Q: The target is a PKD domain containing protein from Fibrella, possibly just one domain of it: MKQLFALLLLLYSTTGCEPFNLERKNFADCKAPSATVATTVNRLQVNATLTNPNQEFRTIEWDFGDGRSLPQVGTKAAYLYDRPGTYTVRAKLTTVCSQTTTASRTVSVTE

The starting nanobody, numbered sequentially like the target, is: QVQLVESGGGLVQPGRSLRLSCAASGYSISEYGTAWYRQAPGKQRELVASITDYGYTNYADSVKGRFTISRDNGKNTVYLQMNSLKPEDTAVYYCNVGGYRYWGQGTQVTVSS

Predicted complex (target, then binder):
């Protein structure tokens, strides 16, 4: 019966030996994340951009440092502060390998 | 001025599907990431699904495999396809861009027999 050979092939394919074609990432192939935060400021509004990324990140989450912003996603974010002051804008970057880093920039906003 | 309008909510039985829409005006969804959040009574608003301006998607663990976020840049609209709905998915669903400045009014999803 040829069914036993099919079961053995399935067992081998579950050991992490990819026979072909599916790209499998491992930790040796994963680049540590890096990027820079650039900002422009117009009164209470800040536009933030992720610059010089070393890869396309799986997630990019922005925190505008005022204790009340919900995370924004993507390479660009815009935020309107309620009050003038100095804030730290942070981008949390996550790779497809689940590595994380944070890039940040301090901004001063005025009315 | 920026506006976001959510639609597509309703009352459905467990195991059924809904498709939510978020129509945007006053900005282009292709330039910014967009996310769906939900808020159940007595709970904090939580991230459900997001799509970056690169097109990468991410999902809360509780919805992975059941929900799909997508967008149509020509219609300036973001969608949330919600399959295999559970009572725990009952909430007001919001789309968001640009922090709390660019929130819609939300659309109610109720999953109940």
């Amino acid at each position: 019966m040829k069914q036993l050979f099919a079961l053995l092939l399935l067992l081998y394919s579950t050991t992490g030996c990819e026979p072909f074609n599916l790209e499998r990432k491992n930790f040796a192939d994963c680049k540590a994340p890096s990027a820079t935060v650039a900002t422009t400021v117009n009164r209470l509004q800040v536009n933030a951009t992720l610059t010089n990324p070393n890869q396309e990140f799986r997630t990019i989450e922005w925190d505008f440092g005022d204790g009340r912003s919900l995370p924004q996603v993507g390479t660009k974010a815009a935020y309107l502060y309620d009050r003038p002051g100095t804030y730290t804008v942070r981008a949390k970057l996550t790779t497809v390998c689940s590595q994380t880093t944070t890039a940040s920039r301090t901004v001063s906003v005025t009315e | 001025q920026v506006q976001l309008v959510e639609s597509g909510g309703g009352l459905v039985q467990p195991g059924r599907s809904l498709r939510l829409s978020c129509a945007a005006s006053g900005y282009s969804i292709s330039e910014y990431g967009t996310a769906w959040y939900r808020q159940a009574p007595g709970k904090q608003r939580e991230l459900v699904a997001s799509i970056t301006d690169y097109g990468y998607t991410n999902y809360a663990d509780s919805v992975k495999g059941r929900f799909t976020i997508s967008r149509d840049n020509g219609k300036n609209t973001v969608y949330l396809q919600m399959n295999s709905l559970k009572p725990e998915d009952t909430a007001v669903y919001y789309c968001n861009v640009g922090g709390y400045r660019y929130w819609g009014q939300g659309t109610q999803v109720t999953v109940s027999s």

A: All structures and effects here are computed, not measured by experiment.

Q: What does G33N/Y100R do in the first round?

A: It is predicted to weaken binding greatly, and the variant has no reliable placement on the target. Binder G33 in CDR1 shares a backbone hydrogen bond with target V73, while Y100 in CDR3 only grazes target L80. Asparagine may crowd the close backbone approach, but the pair's effects cannot be separated. The start remains the working design.

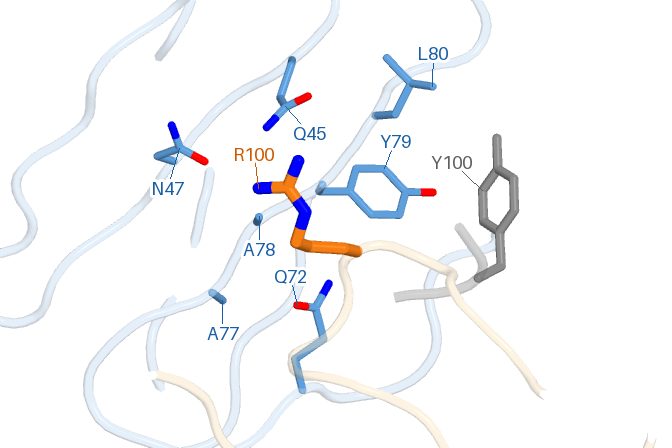
Y100R laid onto the earlier pose near target Y79 and L80, with the old side chain gray, the new one orange and target residues blue. Dashes in these pictures mark polar contacts in a single prediction; the description keeps to bonds found in a majority of the models.

Q: What about R101K, in CDR3?

A: Predicted binding is essentially unchanged. The arginine rests against target L80 and the shorter lysine finds no lasting partner, so that contact seems dispensable. Arginine stays.

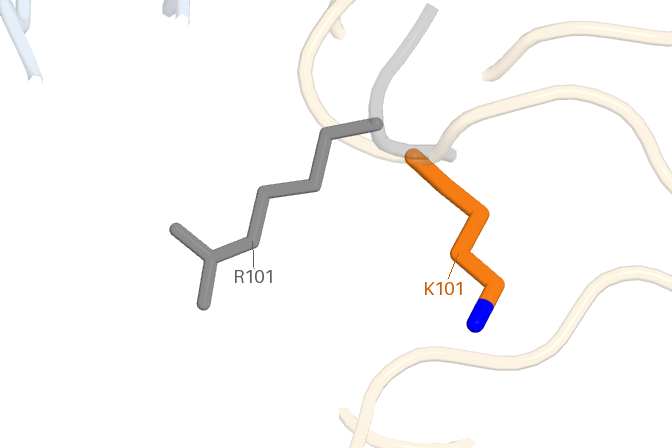
R101K, with the old binder laid onto the new pose and no target residue close enough to draw.

Q: And D53T/Y54N, in CDR2?

A: The predicted loss is large, with no dependable model of the complex. Binder D53 hydrogen-bonds to the side chain and backbone of target T75, and Y54 lies against target E56, I60 and T75. Removing a carboxylate and an aromatic ring together could undo this patch. Neither mutation is kept.

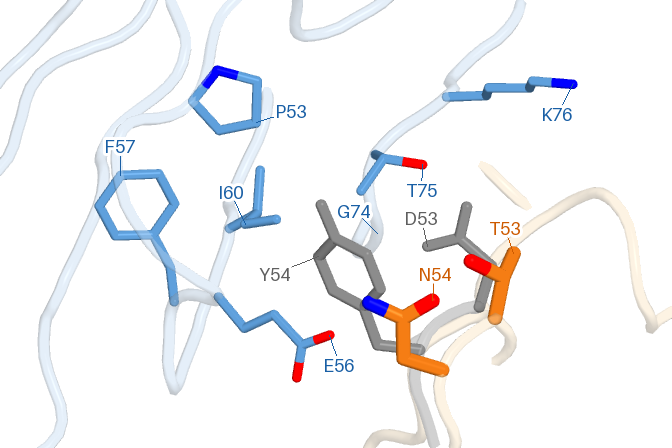
D53T/Y54N laid onto the earlier pose, near target E56, I60 and T75.

Q: How does G33S fare alone?

A: It is expected to reduce affinity. Serine touches target V73, but the glycine's backbone hydrogen bond is gone. Binder G99 gains a backbone bond with target K76, while binder D53 loses its hold on target G74 and the T75 backbone, and binder Y54 leaves target I60. The added side chain may displace CDR2 in this design, and it is dropped.

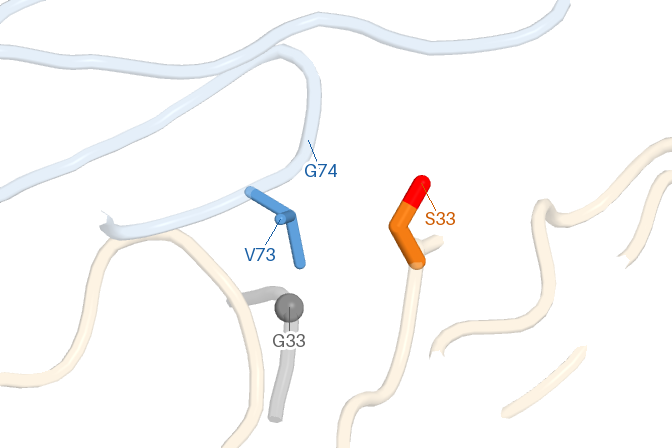
G33S beside target V73 and G74.

Q: What happens with T52L, in CDR2?

A: The modelled interface improves. Threonine touches target G74, whereas leucine reaches target T59, I60 and V73, a largely nonpolar patch that plausibly suits its longer greasy side chain. Binder Y54 also gains contact with target F57 and a hydrogen bond to its backbone. T52L joins the working design.

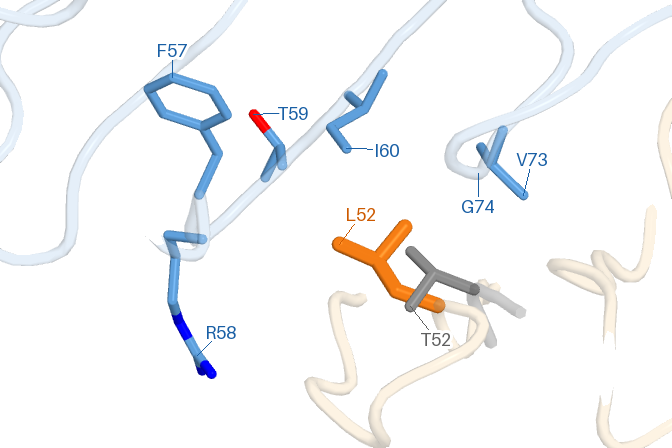
T52L among target T59, I60, V73 and G74.

Q: What does T57Q do in the same loop?

A: The predicted effect is neutral. Both residues hydrogen-bond to target R58 through their own backbone, which probably makes the side chain unimportant. The working design stands.

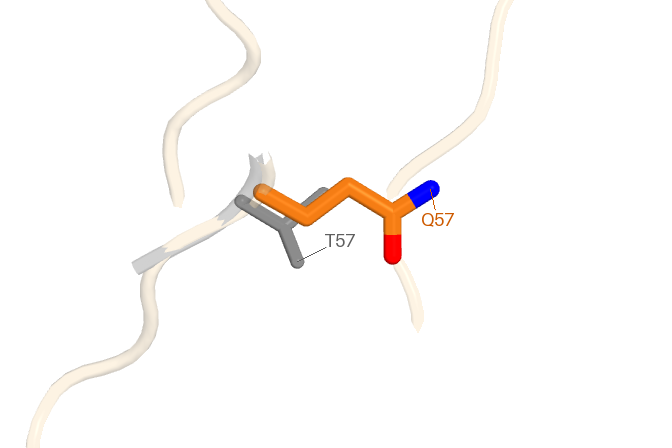
T57Q, with no target residue near enough to draw.

Q: And I29L, in CDR1?

A: Expected affinity hardly moves. Neither isomer holds a contact with the target, and a new touch between binder Y100 and target Y79 brings no evident benefit. It is not adopted.

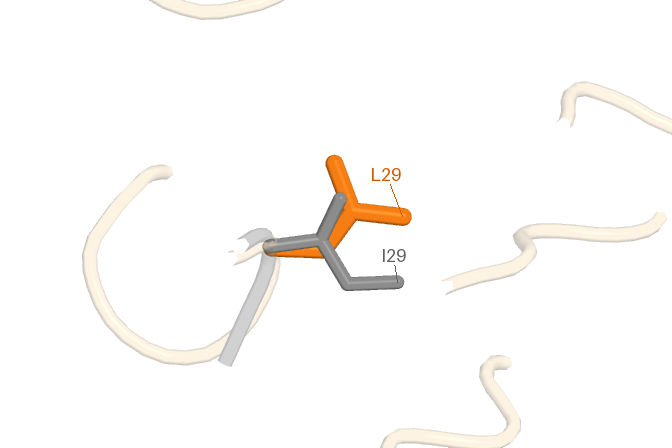
I29L, with no target residue within drawing range.

Q: What comes of D53N/G99D?

A: Predicted binding stays level. Asparagine gives up the aspartate's hydrogen bonds to target T75, and binder Y54 and N58 lose contacts too. In CDR3, however, D99 settles against target A78, which glycine only brushes, and binder Y100 forms a backbone bond with it. Binder L47 also meets target P71. Gains and losses may cancel, and the pair is set aside.

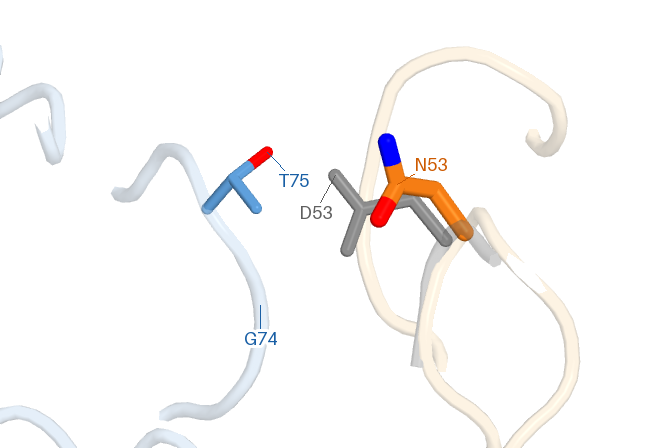
D53N next to target G74 and T75.

Q: How about D53E/T57Q?

A: The pair is predicted to strengthen binding and is carried forward. Glutamate retains the aspartate's contact with target G74 and hydrogen bonds to T75, while glutamine retains the backbone bond to target R58. T57Q alone was neutral, which points toward E53 or the combination. The contacts do not explain the gain, since the only difference is that binder Y54 leaves target I60.

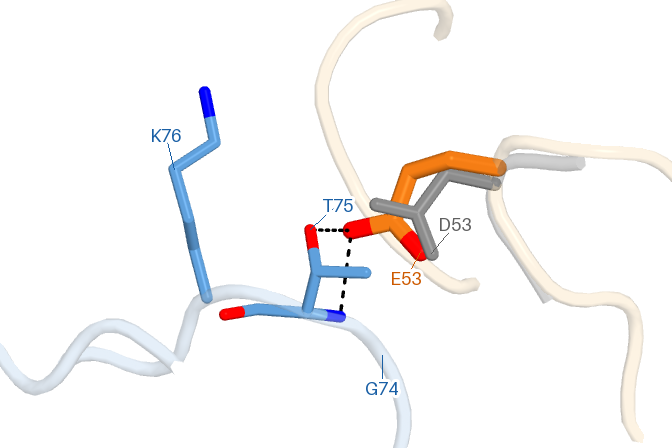
D53E near target G74, T75 and K76.

Q: What does G33S/R101K do to this design?

A: There is no clear predicted change. Glycine now only skims target V73, whereas serine touches it and hydrogen-bonds to its backbone. Lysine trades target L80 for Q45. Meanwhile binder E31 and Y54 lose hydrogen bonds to target K76 and F57, and binder E53 leaves target G74, perhaps offsetting the new bond. Neither mutation is retained.

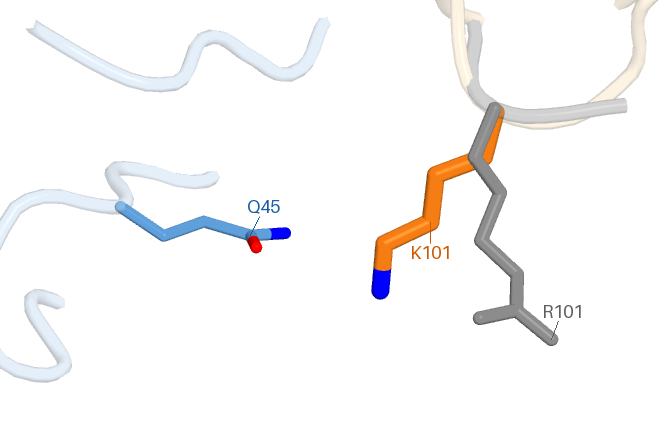
R101K near target Q45, with the old binder laid onto the new pose.

Q: What about Y54L?

A: The modelled interface deteriorates sharply. Tyrosine lies against target E56 and F57 and hydrogen-bonds to the F57 backbone; leucine keeps only the E56 contact. Hydrophobic bulk alone apparently cannot replace the broad, hydroxyl-bearing ring, so tyrosine stays.

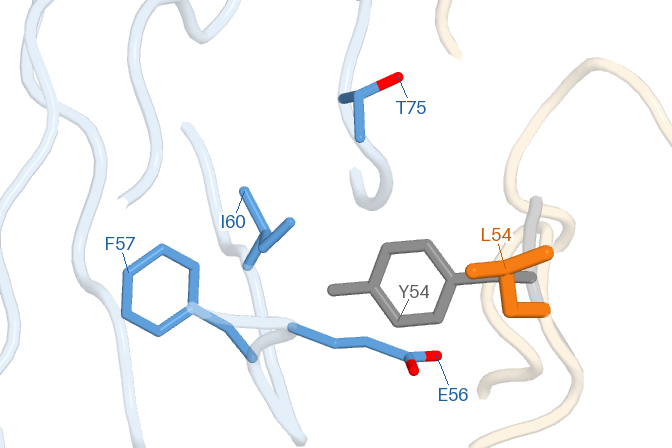
Y54L near target E56, F57, I60 and T75.

Q: And G33A/A35L, both in CDR1?

A: The predicted effect is negative. Both larger residues press on target V73, previously only grazed from these positions, but binder S50 loses V73 and binder N58 loses target T59. The backbone bond with target A78 shifts from binder G98 to G99. The extra bulk may push neighbours away, and the pair is discarded.

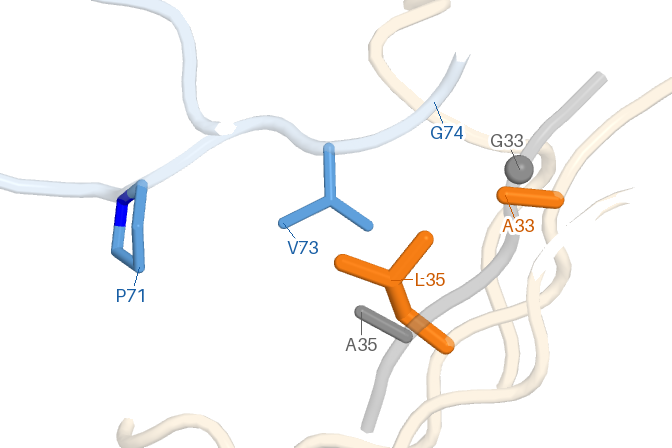
G33A/A35L near target P71, V73 and G74.

Q: What does R101K do alone on the current working design?

A: Affinity is expected to stay about the same. Lysine takes over the arginine's contact with target L80, and binder L47 picks up target P71. Either long, positive side chain seems acceptable, and arginine remains.

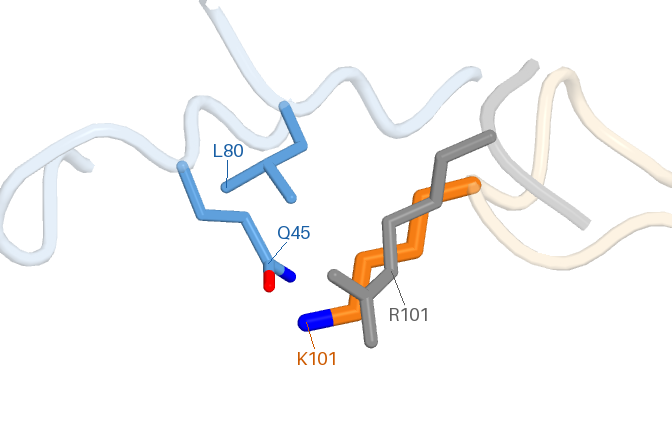
R101K beside target Q45 and L80.

Q: What is the result of S28T/G33S?

A: It gives a predicted gain and becomes the working design. Binder position 28 stays clear of the target, while S33 tightens glycine's faint contact with target V73 and hydrogen-bonds to its backbone. Binder G99 gains a backbone bond with target K76, and binder R101 bonds to target Q45. Binder E31 and Y54 lose their hydrogen bonds, and binder N58 leaves target T59. Given its earlier results, serine's value seems to depend on context, and neither mutation can take sole credit.

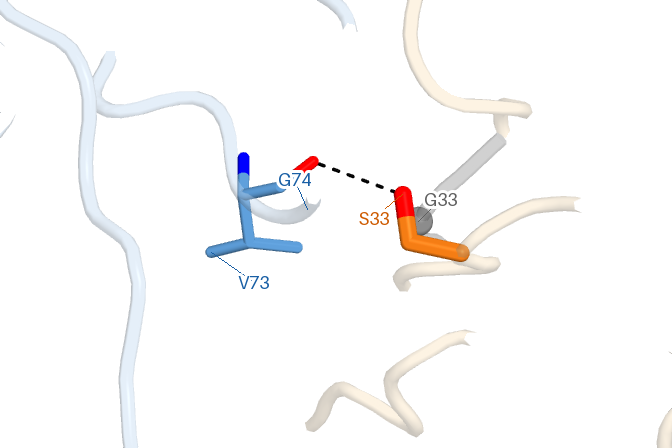
G33S against target V73 and G74.

Q: How does E53D/Y54S turn out?

A: It is expected to reduce affinity severely and is not kept. Aspartate loses the glutamate's hydrogen bonds to target T75, and serine touches target E56 but not F57. The bond from binder S33 to target V73 also disappears. Aspartate bonded well to T75 earlier with tyrosine beside it, so the missing ring is the likelier cause.

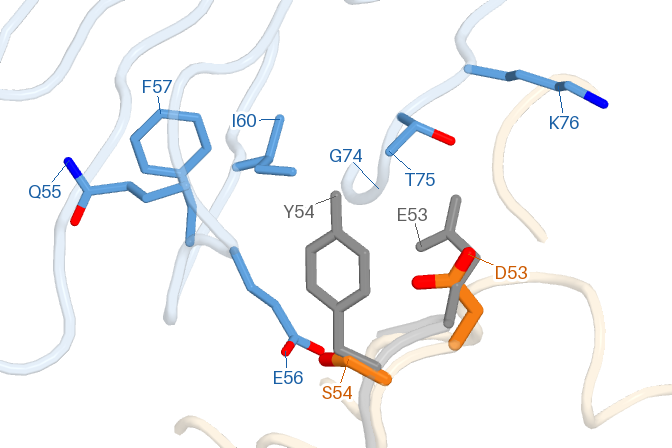
E53D/Y54S near target E56, F57, G74 and T75.

Q: What about S33L/L52Q?

A: The predicted effect is strongly negative, leaving no trustworthy bound arrangement. Binder S33 and L52 both meet target V73. Leucine at 33 removes a hydroxyl and adds bulk, while glutamine at 52 brings a polar amide to a greasy patch. Either could be responsible, and both are dropped.

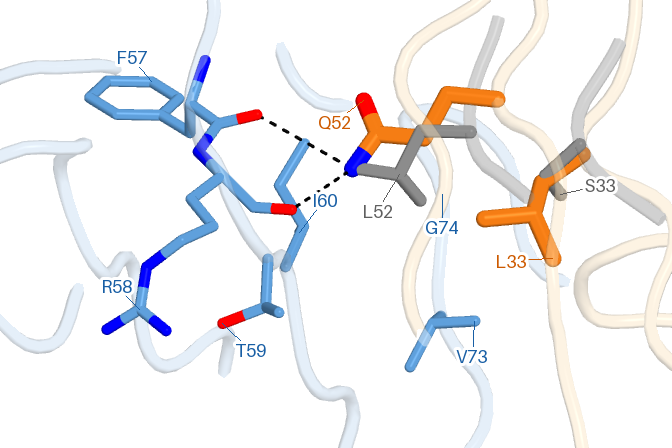
S33L/L52Q laid onto the earlier pose, near target T59, I60 and V73.

Q: And Q57E?

A: Predicted binding is much the same. The backbone bond to target R58 persists, and the new negative charge forms no salt bridge with that arginine. Glutamine stays.

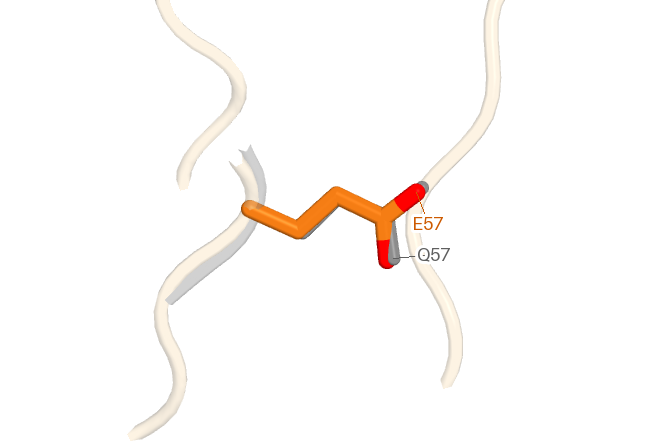
Q57E, with no target residue close enough to show.

Q: What does G99K do?

A: It is predicted to weaken binding. Glycine's backbone bond with target K76 is lost, and lysine only brushes target K76 and A78. Since aspartate was tolerated here in an earlier pair, length or positive charge near K76 may be the trouble. Glycine is retained.

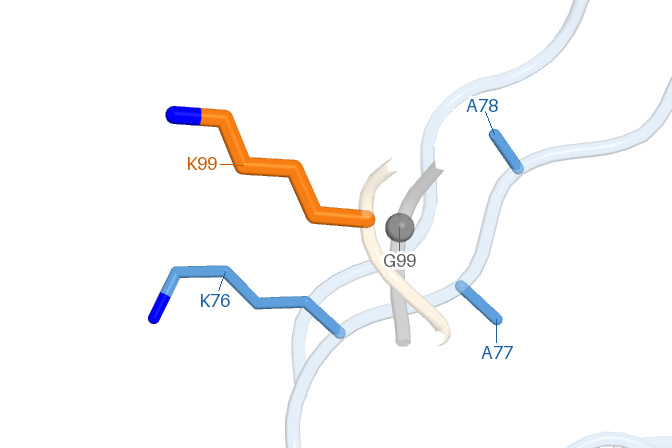
G99K near target K76, A77 and A78.

Q: And L52D?

A: The predicted loss is large, and no convincing complex emerges. Leucine covers target T59 and V73, where burying a carboxylate would probably be costly. Leucine stays.

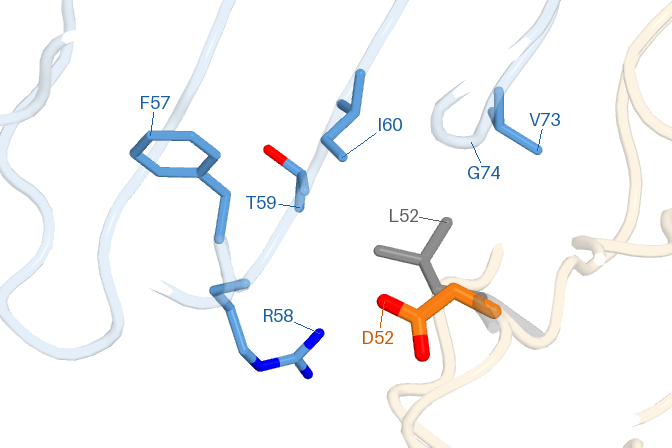
L52D laid onto the earlier pose, near target T59, I60 and V73.

Q: Which design is best overall?

A: The one carrying S28T/G33S/T52L/D53E/T57Q, with a confidently modelled interface and far stronger predicted binding than the start: QVQLVESGGGLVQPGRSLRLSCAASGYTISEYSTAWYRQAPGKQRELVASILEYGYQNYADSVKGRFTISRDNGKNTVYLQMNSLKPEDTAVYYCNVGGYRYWGQGTQVTVSS

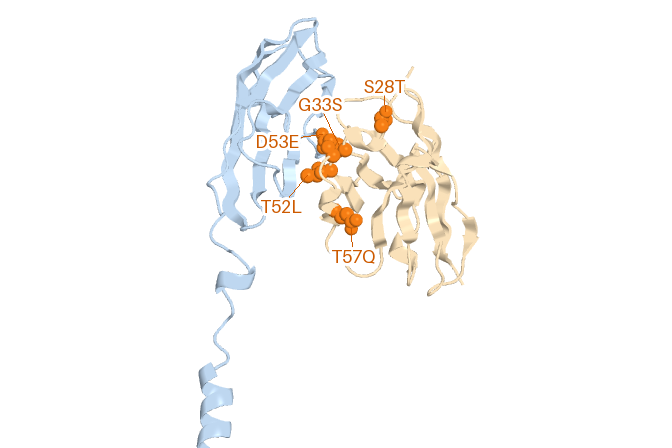
The final complex, with the target pale blue, the binder pale orange and side chains that differ from the start as orange spheres.

Q: What does this target want from a binder?

A: The predictions favor a firm CDR2 hold: leucine at binder position 52 against target T59 and V73, tyrosine at 54 against target E56 and F57, and an acid at 53, preferably glutamate, hydrogen-bonded to target T75. They favor a small residue at binder position 33 beside target V73, with serine useful only in some combinations, and glycine at 99, whose backbone pairs with target K76.

Binder Y56 and N58 extend the interface around target R58, and framework Y37, R45 and W103 cover target L70, though none of these is varied. Binder position 57 works through its backbone and accepts several side chains, and 101 takes arginine or lysine.

The predictions disfavor charge at binder position 52, losing the tyrosine at 54 and lysine at 99. Added bulk around 33 and 35 also looks unwise, although that evidence comes from paired mutations.